# A nanobody against a Eubacteriaceae thioredoxin

A phenylalanine in a target loop is the landmark of this site on thioredoxin, a small redox protein, here from Eubacteriaceae. The binder is a nanobody, and both chains are numbered sequentially.

Target: MKQFRDISDIKEAICQDNFFILVFSSSNCNVCISVKENIQHLLNKYPYLNFYQVPIDELPAASGDFLVFTVPTVALFHQGKEVYRASRFIPFKELEDKILFYNENL

Starting binder: QVQLQESGGGLVQAGGSLRLSCAASGRTDSIDYIGWFRKAPGKEREFVAAIDWSDGSTYYADSVKGRFAFSRDNAKNTVYLQMNSLKPEDTAVYYCVALTISSNPNDPNKVKRYWGQGTQVTVSS

Predicted structure:
């Protein structure tokens, strides 16, 4: 899972990507550990899908740019638009269903 | 489909208090989150506080925890941000923002954003 050091690098990468997930986390978030593990499972299953980790505690400006209220937050983007979001309690079955739906409509 | 009107900004001395209001109208039954973001000159927009509309859970940025308190009046579809112990660093335009997340099978969970016009908060030293 790719991690960024600068908010401008995140914006540049997602501007060029048509299908990706942002994972918003912090170092003091125990729930984020299990969410990252589940995301790694999805990454292994869907290797064509880019997952980008955004550490809000290291990059606080990202909270303003992506309207992130809490961590963990998972957001799915398709063709530059945010098409799915979940916070705190991530329903991974629903997320996977959205991945499959939007992959068929690439 | 959702309109937001902020009020309550102004000029206050450091250590003082202000109470911001955000009145929501339109399709307010579709709101999933409502919150406050702020933009200071020369800085990126940042999260301040939010409420999950369904269960009432509140979230705060670390920079405002213990000083700001979020509340709501469901009868008026209005949220409030009580800002105490204000610092010059809190000077910004404060925006009310609502997020709606559609679960309609024909609209696959689109995330929509609605912004107020902003209210200026100025904290003088």
């Amino acid at each position: 899972m790719k991690q960024f050091r600068d908010i401008s690098d995140i914006k540049e990468a997602i501007c060029q990507d048509n299908f990706f997930i942002l994972v918003f986390s912090s170092s003091n978030c125990n729930v984020c550990i299990s969410v990252k593990e589940n995301i790694q499972h999805l990454l292994n299953k869907y290797p064509y899908l880019n997952f980008y980790q955004v550490p809000i505690d290291e990059l606080p400006a990202a909270s303003g740019d992506f309207l992130v209220f809490t961590v963990p937050t998972v957001a799915l983007f398709h063709q530059g638009k945010e098409v799915y979001r979940a916070s705190r309690f991530i329903p991974f079955k629903e997320l996977e269903d959205k991945i499959l739906f939007y992959n068929e409509n690439l | 489909q959702v309109q937001l009107q902020e009020s309550g900004g102004g000029l206050v001395q450091a250590g003082g208090s202000l109470r911001l209001s955000c009145a929501a109208s339109g399709r307010t039954d579709s709101i999933d989150y409502i919150g406050w973001f702020r933009k200071a000159p020369g800085k990126e927009r940042e999260f301040v506080a939010a409420i999950d509309w369904s269960d009432g859970s509140t979230y705060y940025a670390d920079s405002v925890k213990g000083r700001f308190a979020f509340s709501r009046d469901n009868a008026k579809n209005t949220v409030y941000l009580q800002m105490n112990s204000l610092k010059p660093e809190d000077t910004a335009v404060y925006y009310c923002v609502a997020l709606t997340i559609s679960s309609n099978p024909n609209d696959p969970n689109k995330v929509k954003r609605y912004w107020g016009q902003g209210t200026q908060v100025t904290v003088s030293s």

All structures and outcomes are computed, not measured, with each effect judged by comparing predicted interfaces.

At the start, binder Tyr33, Phe37, Phe47, Ala50 and Leu99 surround target Phe69. On one flank, binder Tyr59 hydrogen-bonds to target Arg88. On the other, binder Arg113 forms a salt bridge with target Glu82. Every edit is to the binder, and each design is built on and compared with the incumbent, the best so far.

## CDR3 and the Phe69 pocket

Edited by p.Asn109Phe, the binder is predicted to bind less strongly. Asn109, in CDR3, has no stable target contact, and the variant cannot be placed reliably, so contacts offer no explanation.

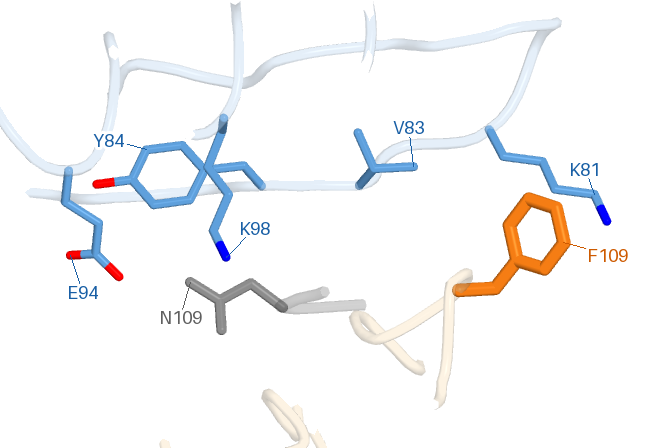
p.Asn109Phe overlaid on the earlier pose near target Lys81, Val83 and Tyr84, with the old side chain gray, the new one orange and target residues blue. Here and below, any dashes link polar atoms that lie close in one sampled model; the text follows the consensus of the predictions, so the two can differ.

The predicted interface for p.Tyr33Asp is worse than the incumbent's. The pose becomes uncertain, plausibly because a short, charged side chain cannot replace this CDR1 ring against target Phe69.

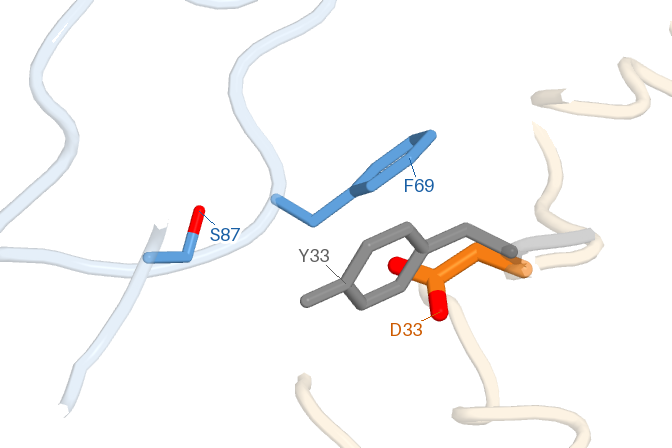
p.Tyr33Asp overlaid on the earlier pose, with target Phe69 and Ser87.

If tested, p.Leu99Ile should come out behind the incumbent. Leu99, in CDR3, touches target Phe69. Isoleucine keeps the hydrophobicity but branches nearer the backbone, and with no dependable pose, the cause of the loss is unclear.

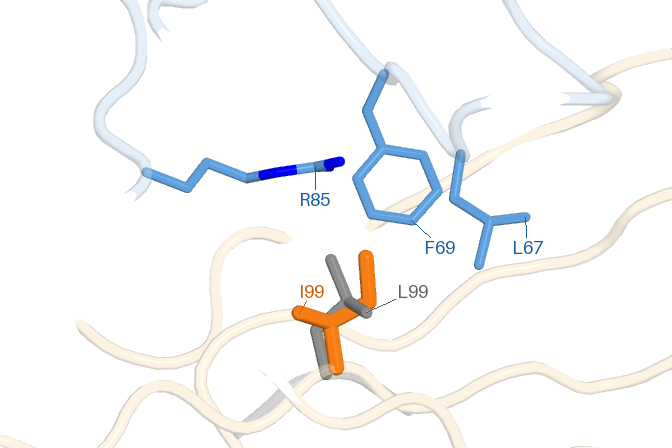
p.Leu99Ile with target Leu67, Phe69 and Arg85.

Applied together, p.Ala50Phe + p.Leu99Pro are predicted to harm binding. Both positions line the pocket for target Phe69, and no convincing pose remains. A ring at CDR2 position 50 may crowd the pocket, or proline may distort CDR3.

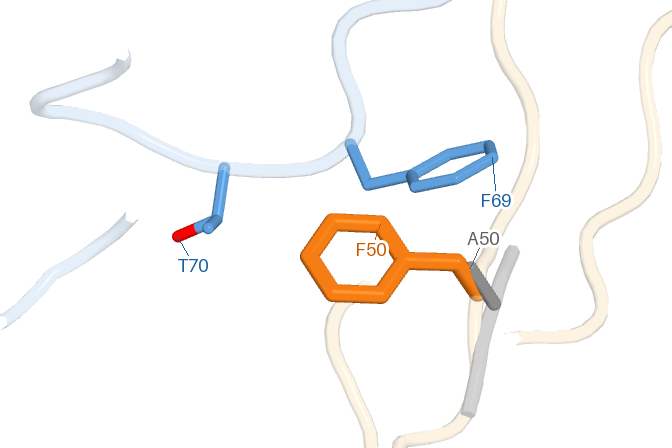
p.Ala50Phe overlaid on the earlier pose, with target Phe69 and Thr70.

Once p.Tyr33Asp + p.Tyr59Leu + p.Pro108Leu are made, the expected grip is looser than the incumbent's. The pose is unresolved. Leucine cannot reproduce the hydrogen bond from Tyr59 to target Arg88, while Pro108 only grazes target Val83 and Tyr102. Asp33, already unfavorable alone, may be explanation enough.

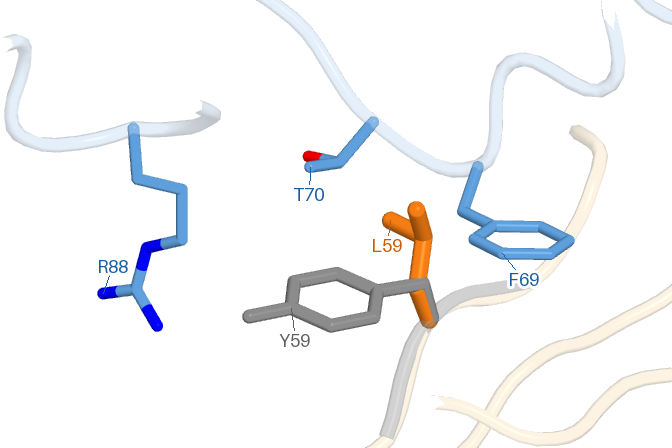
p.Tyr59Leu overlaid on the earlier pose, with target Phe69, Thr70 and Arg88.

The pair p.Tyr33Phe + p.Leu99Lys leaves a weaker predicted binder. Both original residues touch target Phe69, and the variant has no reliable pose. Burying a lysine seems costlier than dropping a hydroxyl, but the edits are not separated.

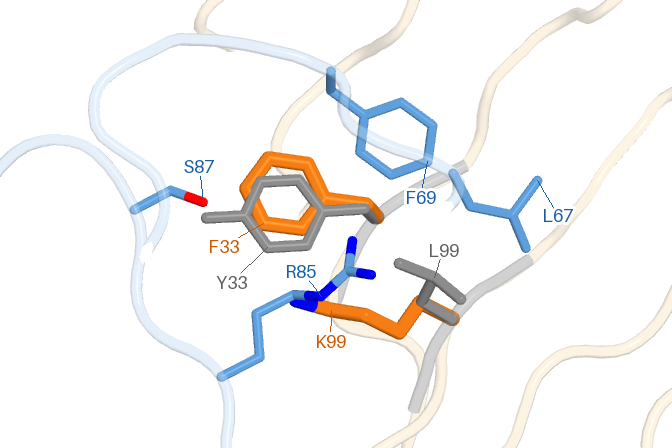
p.Tyr33Phe + p.Leu99Lys overlaid on the earlier pose, with target Leu67, Phe69, Arg85 and Ser87.

With p.Asn109Tyr, the binder is expected to bind about as strongly as before. Tyrosine reaches target Lys81, where asparagine had no lasting partner, but this peripheral contact apparently adds little. The starting binder remains the incumbent.

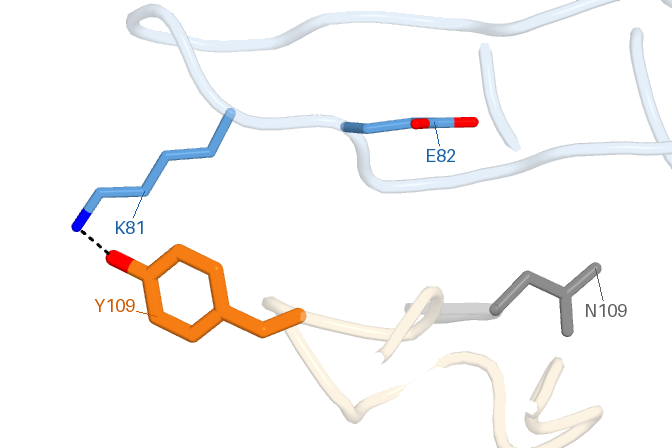
p.Asn109Tyr with target Lys81 and Glu82, the old binder overlaid on the new pose.

## The two flanks

The modelled interface for p.Tyr33Asn + p.Ser57Arg + p.Val111Ala falls short of the incumbent's. With the pose in doubt, each edit is a suspect. Asn33 removes a ring from target Phe69, Arg57 brings positive charge near target Arg88, and Ala111 shrinks the CDR3 side chain lying against target Glu82 and Tyr84.

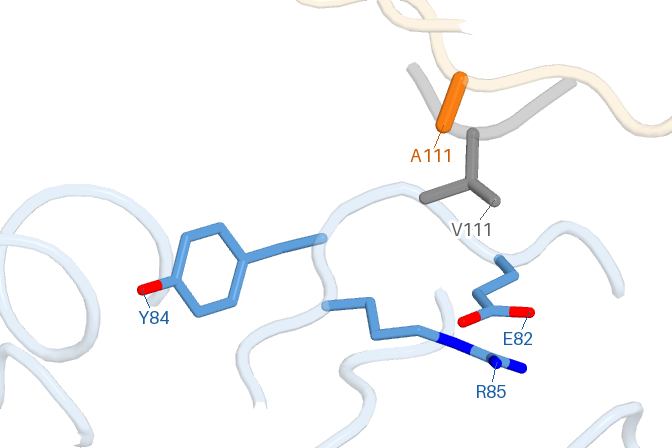
p.Val111Ala overlaid on the earlier pose, with target Glu82, Tyr84 and Arg85.

If tested, p.Ser57Gln + p.Tyr59Asn should come out ahead of the incumbent. In CDR2, the longer Gln57 rests against target Arg88, which serine only brushed. Asn59 gives up tyrosine's hydrogen bond to Arg88, forms one to the target backbone at Phe69 and still touches Thr70. Binder Tyr33 gains target Thr70 and Ser87, and binder Arg45 gains target Gly64, suggesting closer seating. Both edits are carried forward.

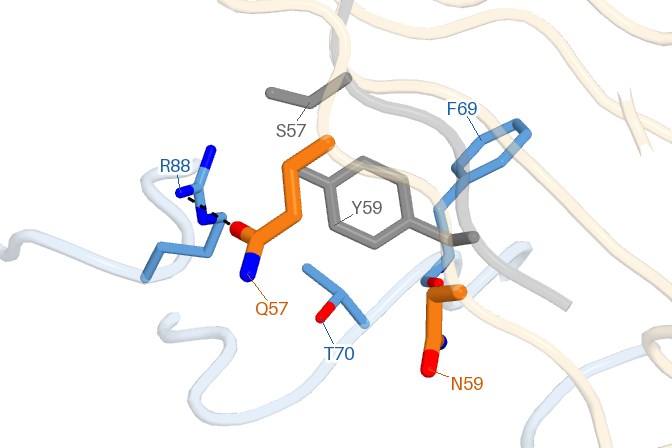
p.Ser57Gln + p.Tyr59Asn with target Phe69, Thr70 and Arg88.

Applied to this incumbent, p.Ala50Met + p.Val111Arg + p.Arg113Leu are predicted to be severely detrimental. No trustworthy pose emerges. Leu113 cannot keep the salt bridge to target Glu82, Arg111 puts a long cation where valine met Glu82 and Tyr84, and Met50 may crowd target Phe69. Their shares of the loss are unknown.

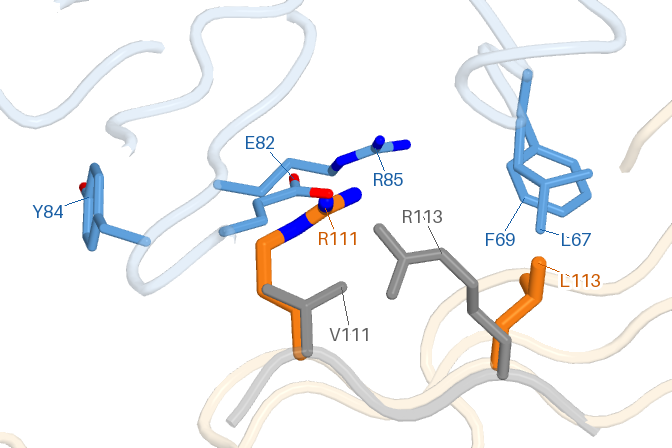
p.Val111Arg + p.Arg113Leu overlaid on the earlier pose, with target Leu67, Phe69, Glu82, Tyr84 and Arg85.

Once p.Leu99Ile + p.Asn109Phe + p.Lys110Glu are made, the predicted grip is tighter than the incumbent's. Leu99 touched target Phe69 and Arg85, whereas Ile99 touches Leu67 and Phe69, both hydrophobic. Phe109 skims target Val83 and Tyr102. Glu110 meets target Lys81, where an acid plausibly suits better than the previously unengaged lysine. Binder Val111 gains a backbone-to-backbone hydrogen bond with target Glu82, while binder Phe47 loses a backbone hydrogen bond to target Ser63 and binder Val97 leaves Phe69.

Ile99 and Phe109 were each unfavorable alone in the starting binder, so the gain may depend on Glu110, the altered CDR2 or the combination. All three edits are carried forward.

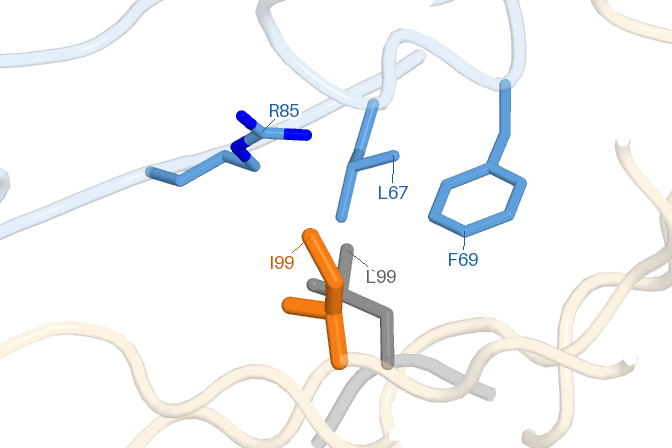
p.Leu99Ile with target Leu67, Phe69 and Arg85.

## CDR2 and the Arg88 edge

The reversion p.Asn59Tyr leaves a much weaker predicted binder. Tyrosine touches target Phe69 and Thr70 and recovers its hydrogen bond to Arg88, but the bond to the Phe69 backbone disappears. Binder Tyr33 also loses target Thr70 and Ser87. This single edit shows how much the incumbent's prediction depends on Asn59.

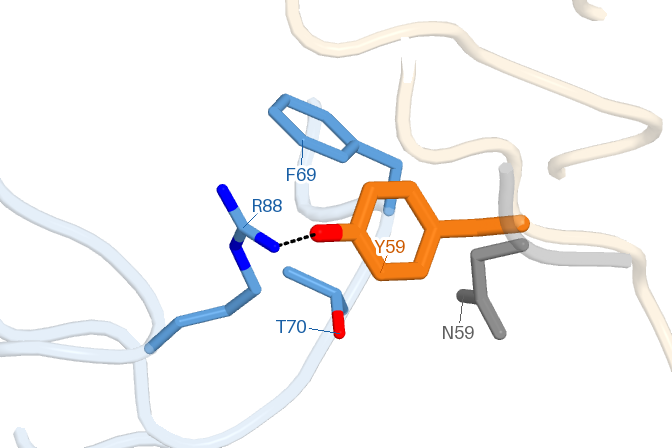
p.Asn59Tyr with target Phe69, Thr70 and Arg88.

Edited by p.Gly56Asp + p.Gln57Ser + p.Asn59Tyr, the binder is expected to bind far less strongly. The pose is unsettled. Gly56 had no regular partner, but the other edits remove the glutamine against target Arg88 and the asparagine bonded to the Phe69 backbone. Tyr59 alone could account for the drop.

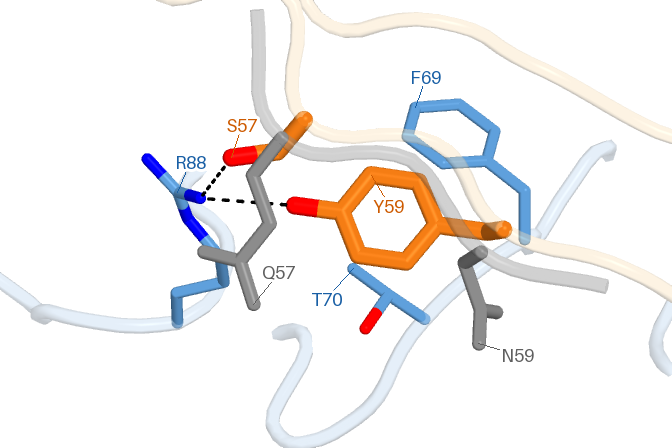
p.Gln57Ser + p.Asn59Tyr with target Phe69, Thr70 and Arg88.

The computed interface for p.Asn59Phe is poorer than the incumbent's. The ring lies against target Thr70 and Arg88 but cannot hydrogen-bond to the Phe69 backbone. Binder Tyr33 loses target Thr70, and binder Val97 loses target Leu67. Both aromatics thus trail asparagine, suggesting that the backbone bond and a compact fit matter more than ring contact.

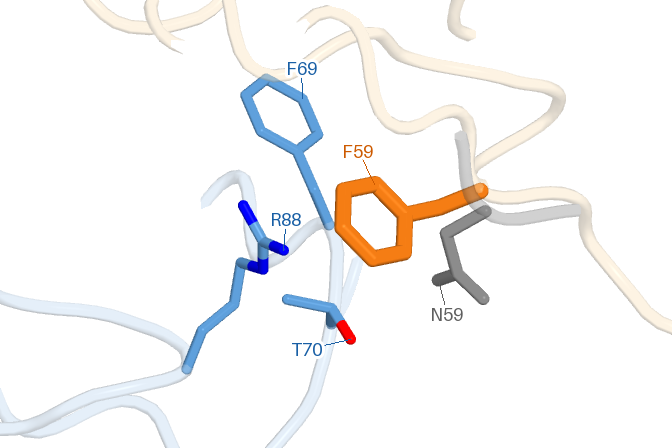
p.Asn59Phe with target Phe69, Thr70 and Arg88.

If tested, p.Gly56Asp + p.Asn59Tyr should come out far behind the incumbent. Asp56, like glycine, finds no steady partner. Tyr59 again trades the backbone bond for one to target Arg88, and binder Tyr33 again loses target Thr70 and Ser87. The added acid offers no evident rescue.

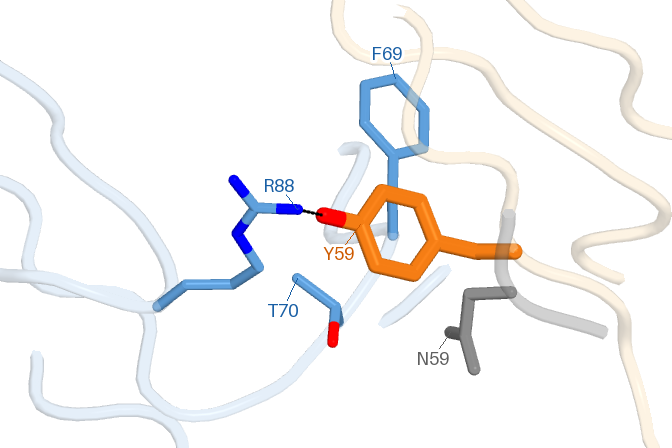
p.Asn59Tyr with target Phe69, Thr70 and Arg88.

## Around Arg88, Tyr102 and Arg85

Applied together, p.Asp52Gly + p.Asn106Ser + p.Pro108Lys are predicted to harm binding greatly. Glycine removes the CDR2 salt bridge from Asp52 to target Arg88. In CDR3, position 106 stays unengaged and position 108 still only grazes target Tyr102. The lost bridge is the likeliest cause, although replacing proline could also loosen the loop.

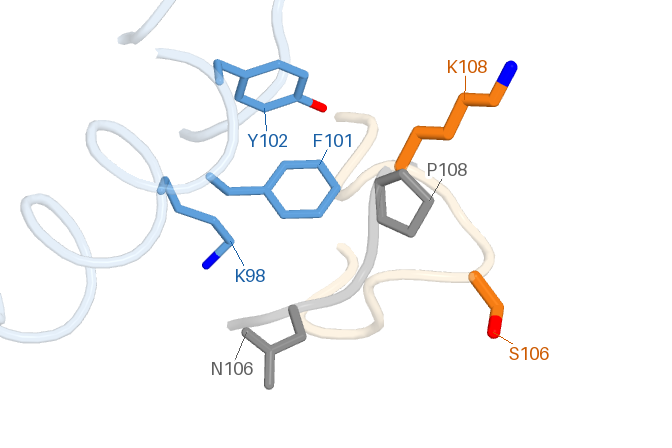
p.Asn106Ser + p.Pro108Lys with target Lys98, Phe101 and Tyr102.

Once p.Ile101Val is made, the modelled grip is tighter than the incumbent's. Ile101, in CDR3, sits against target Arg85, while the shorter valine hardly reaches it. Relief of crowding is possible, but the contacts do not establish why this helps. The edit is kept.

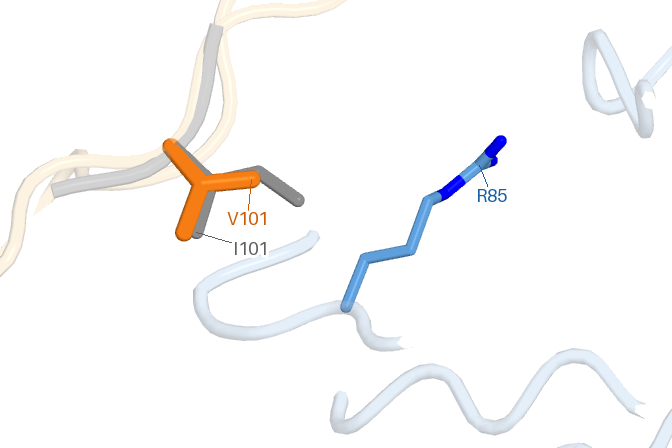
p.Ile101Val with target Arg85.

## What the site asks of a binder

The best design overall carries p.Ser57Gln + p.Tyr59Asn + p.Leu99Ile + p.Ile101Val + p.Asn109Phe + p.Lys110Glu. It is predicted to bind far better than the start, with a confidently modelled interface.

Final binder: QVQLQESGGGLVQAGGSLRLSCAASGRTDSIDYIGWFRKAPGKEREFVAAIDWSDGQTNYADSVKGRFAFSRDNAKNTVYLQMNSLKPEDTAVYYCVAITVSSNPNDPFEVKRYWGQGTQVTVSS

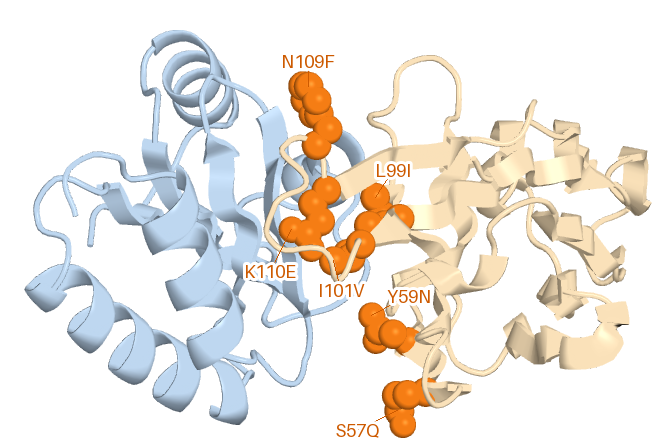
The whole final complex, with the target pale blue, the binder pale orange and side chains that differ from the start as orange spheres.

The predictions favor a hydrophobic pocket for target Phe69 and Leu67. Binder Tyr33, Phe37, Phe47, Ala50 and Ile99 enclose Phe69, with Val97 and Trp115 helping to cover Leu67. Beside it, they favor a compact amide, binder Asn59, bonded to the Phe69 backbone.

At the edges, the favored design complements the target's charges. Binder Asp52 and Asp55 form salt bridges with target Arg88, with binder Gln57 alongside. Binder Arg113 pairs with target Glu82, and in the final model binder Glu110 pairs with target Lys98. Modest hydrophobic residues suit the target strand, where binder Val111 spans Glu82, Tyr84 and Arg85, and valine is preferred to isoleucine at binder position 101.

The clearest things to avoid in the binder are an aromatic ring at 59 and aspartate at 33. Combined edits also warn, less directly, against bulk at 50, proline or lysine at 99, and removing the charge at 52 or 113.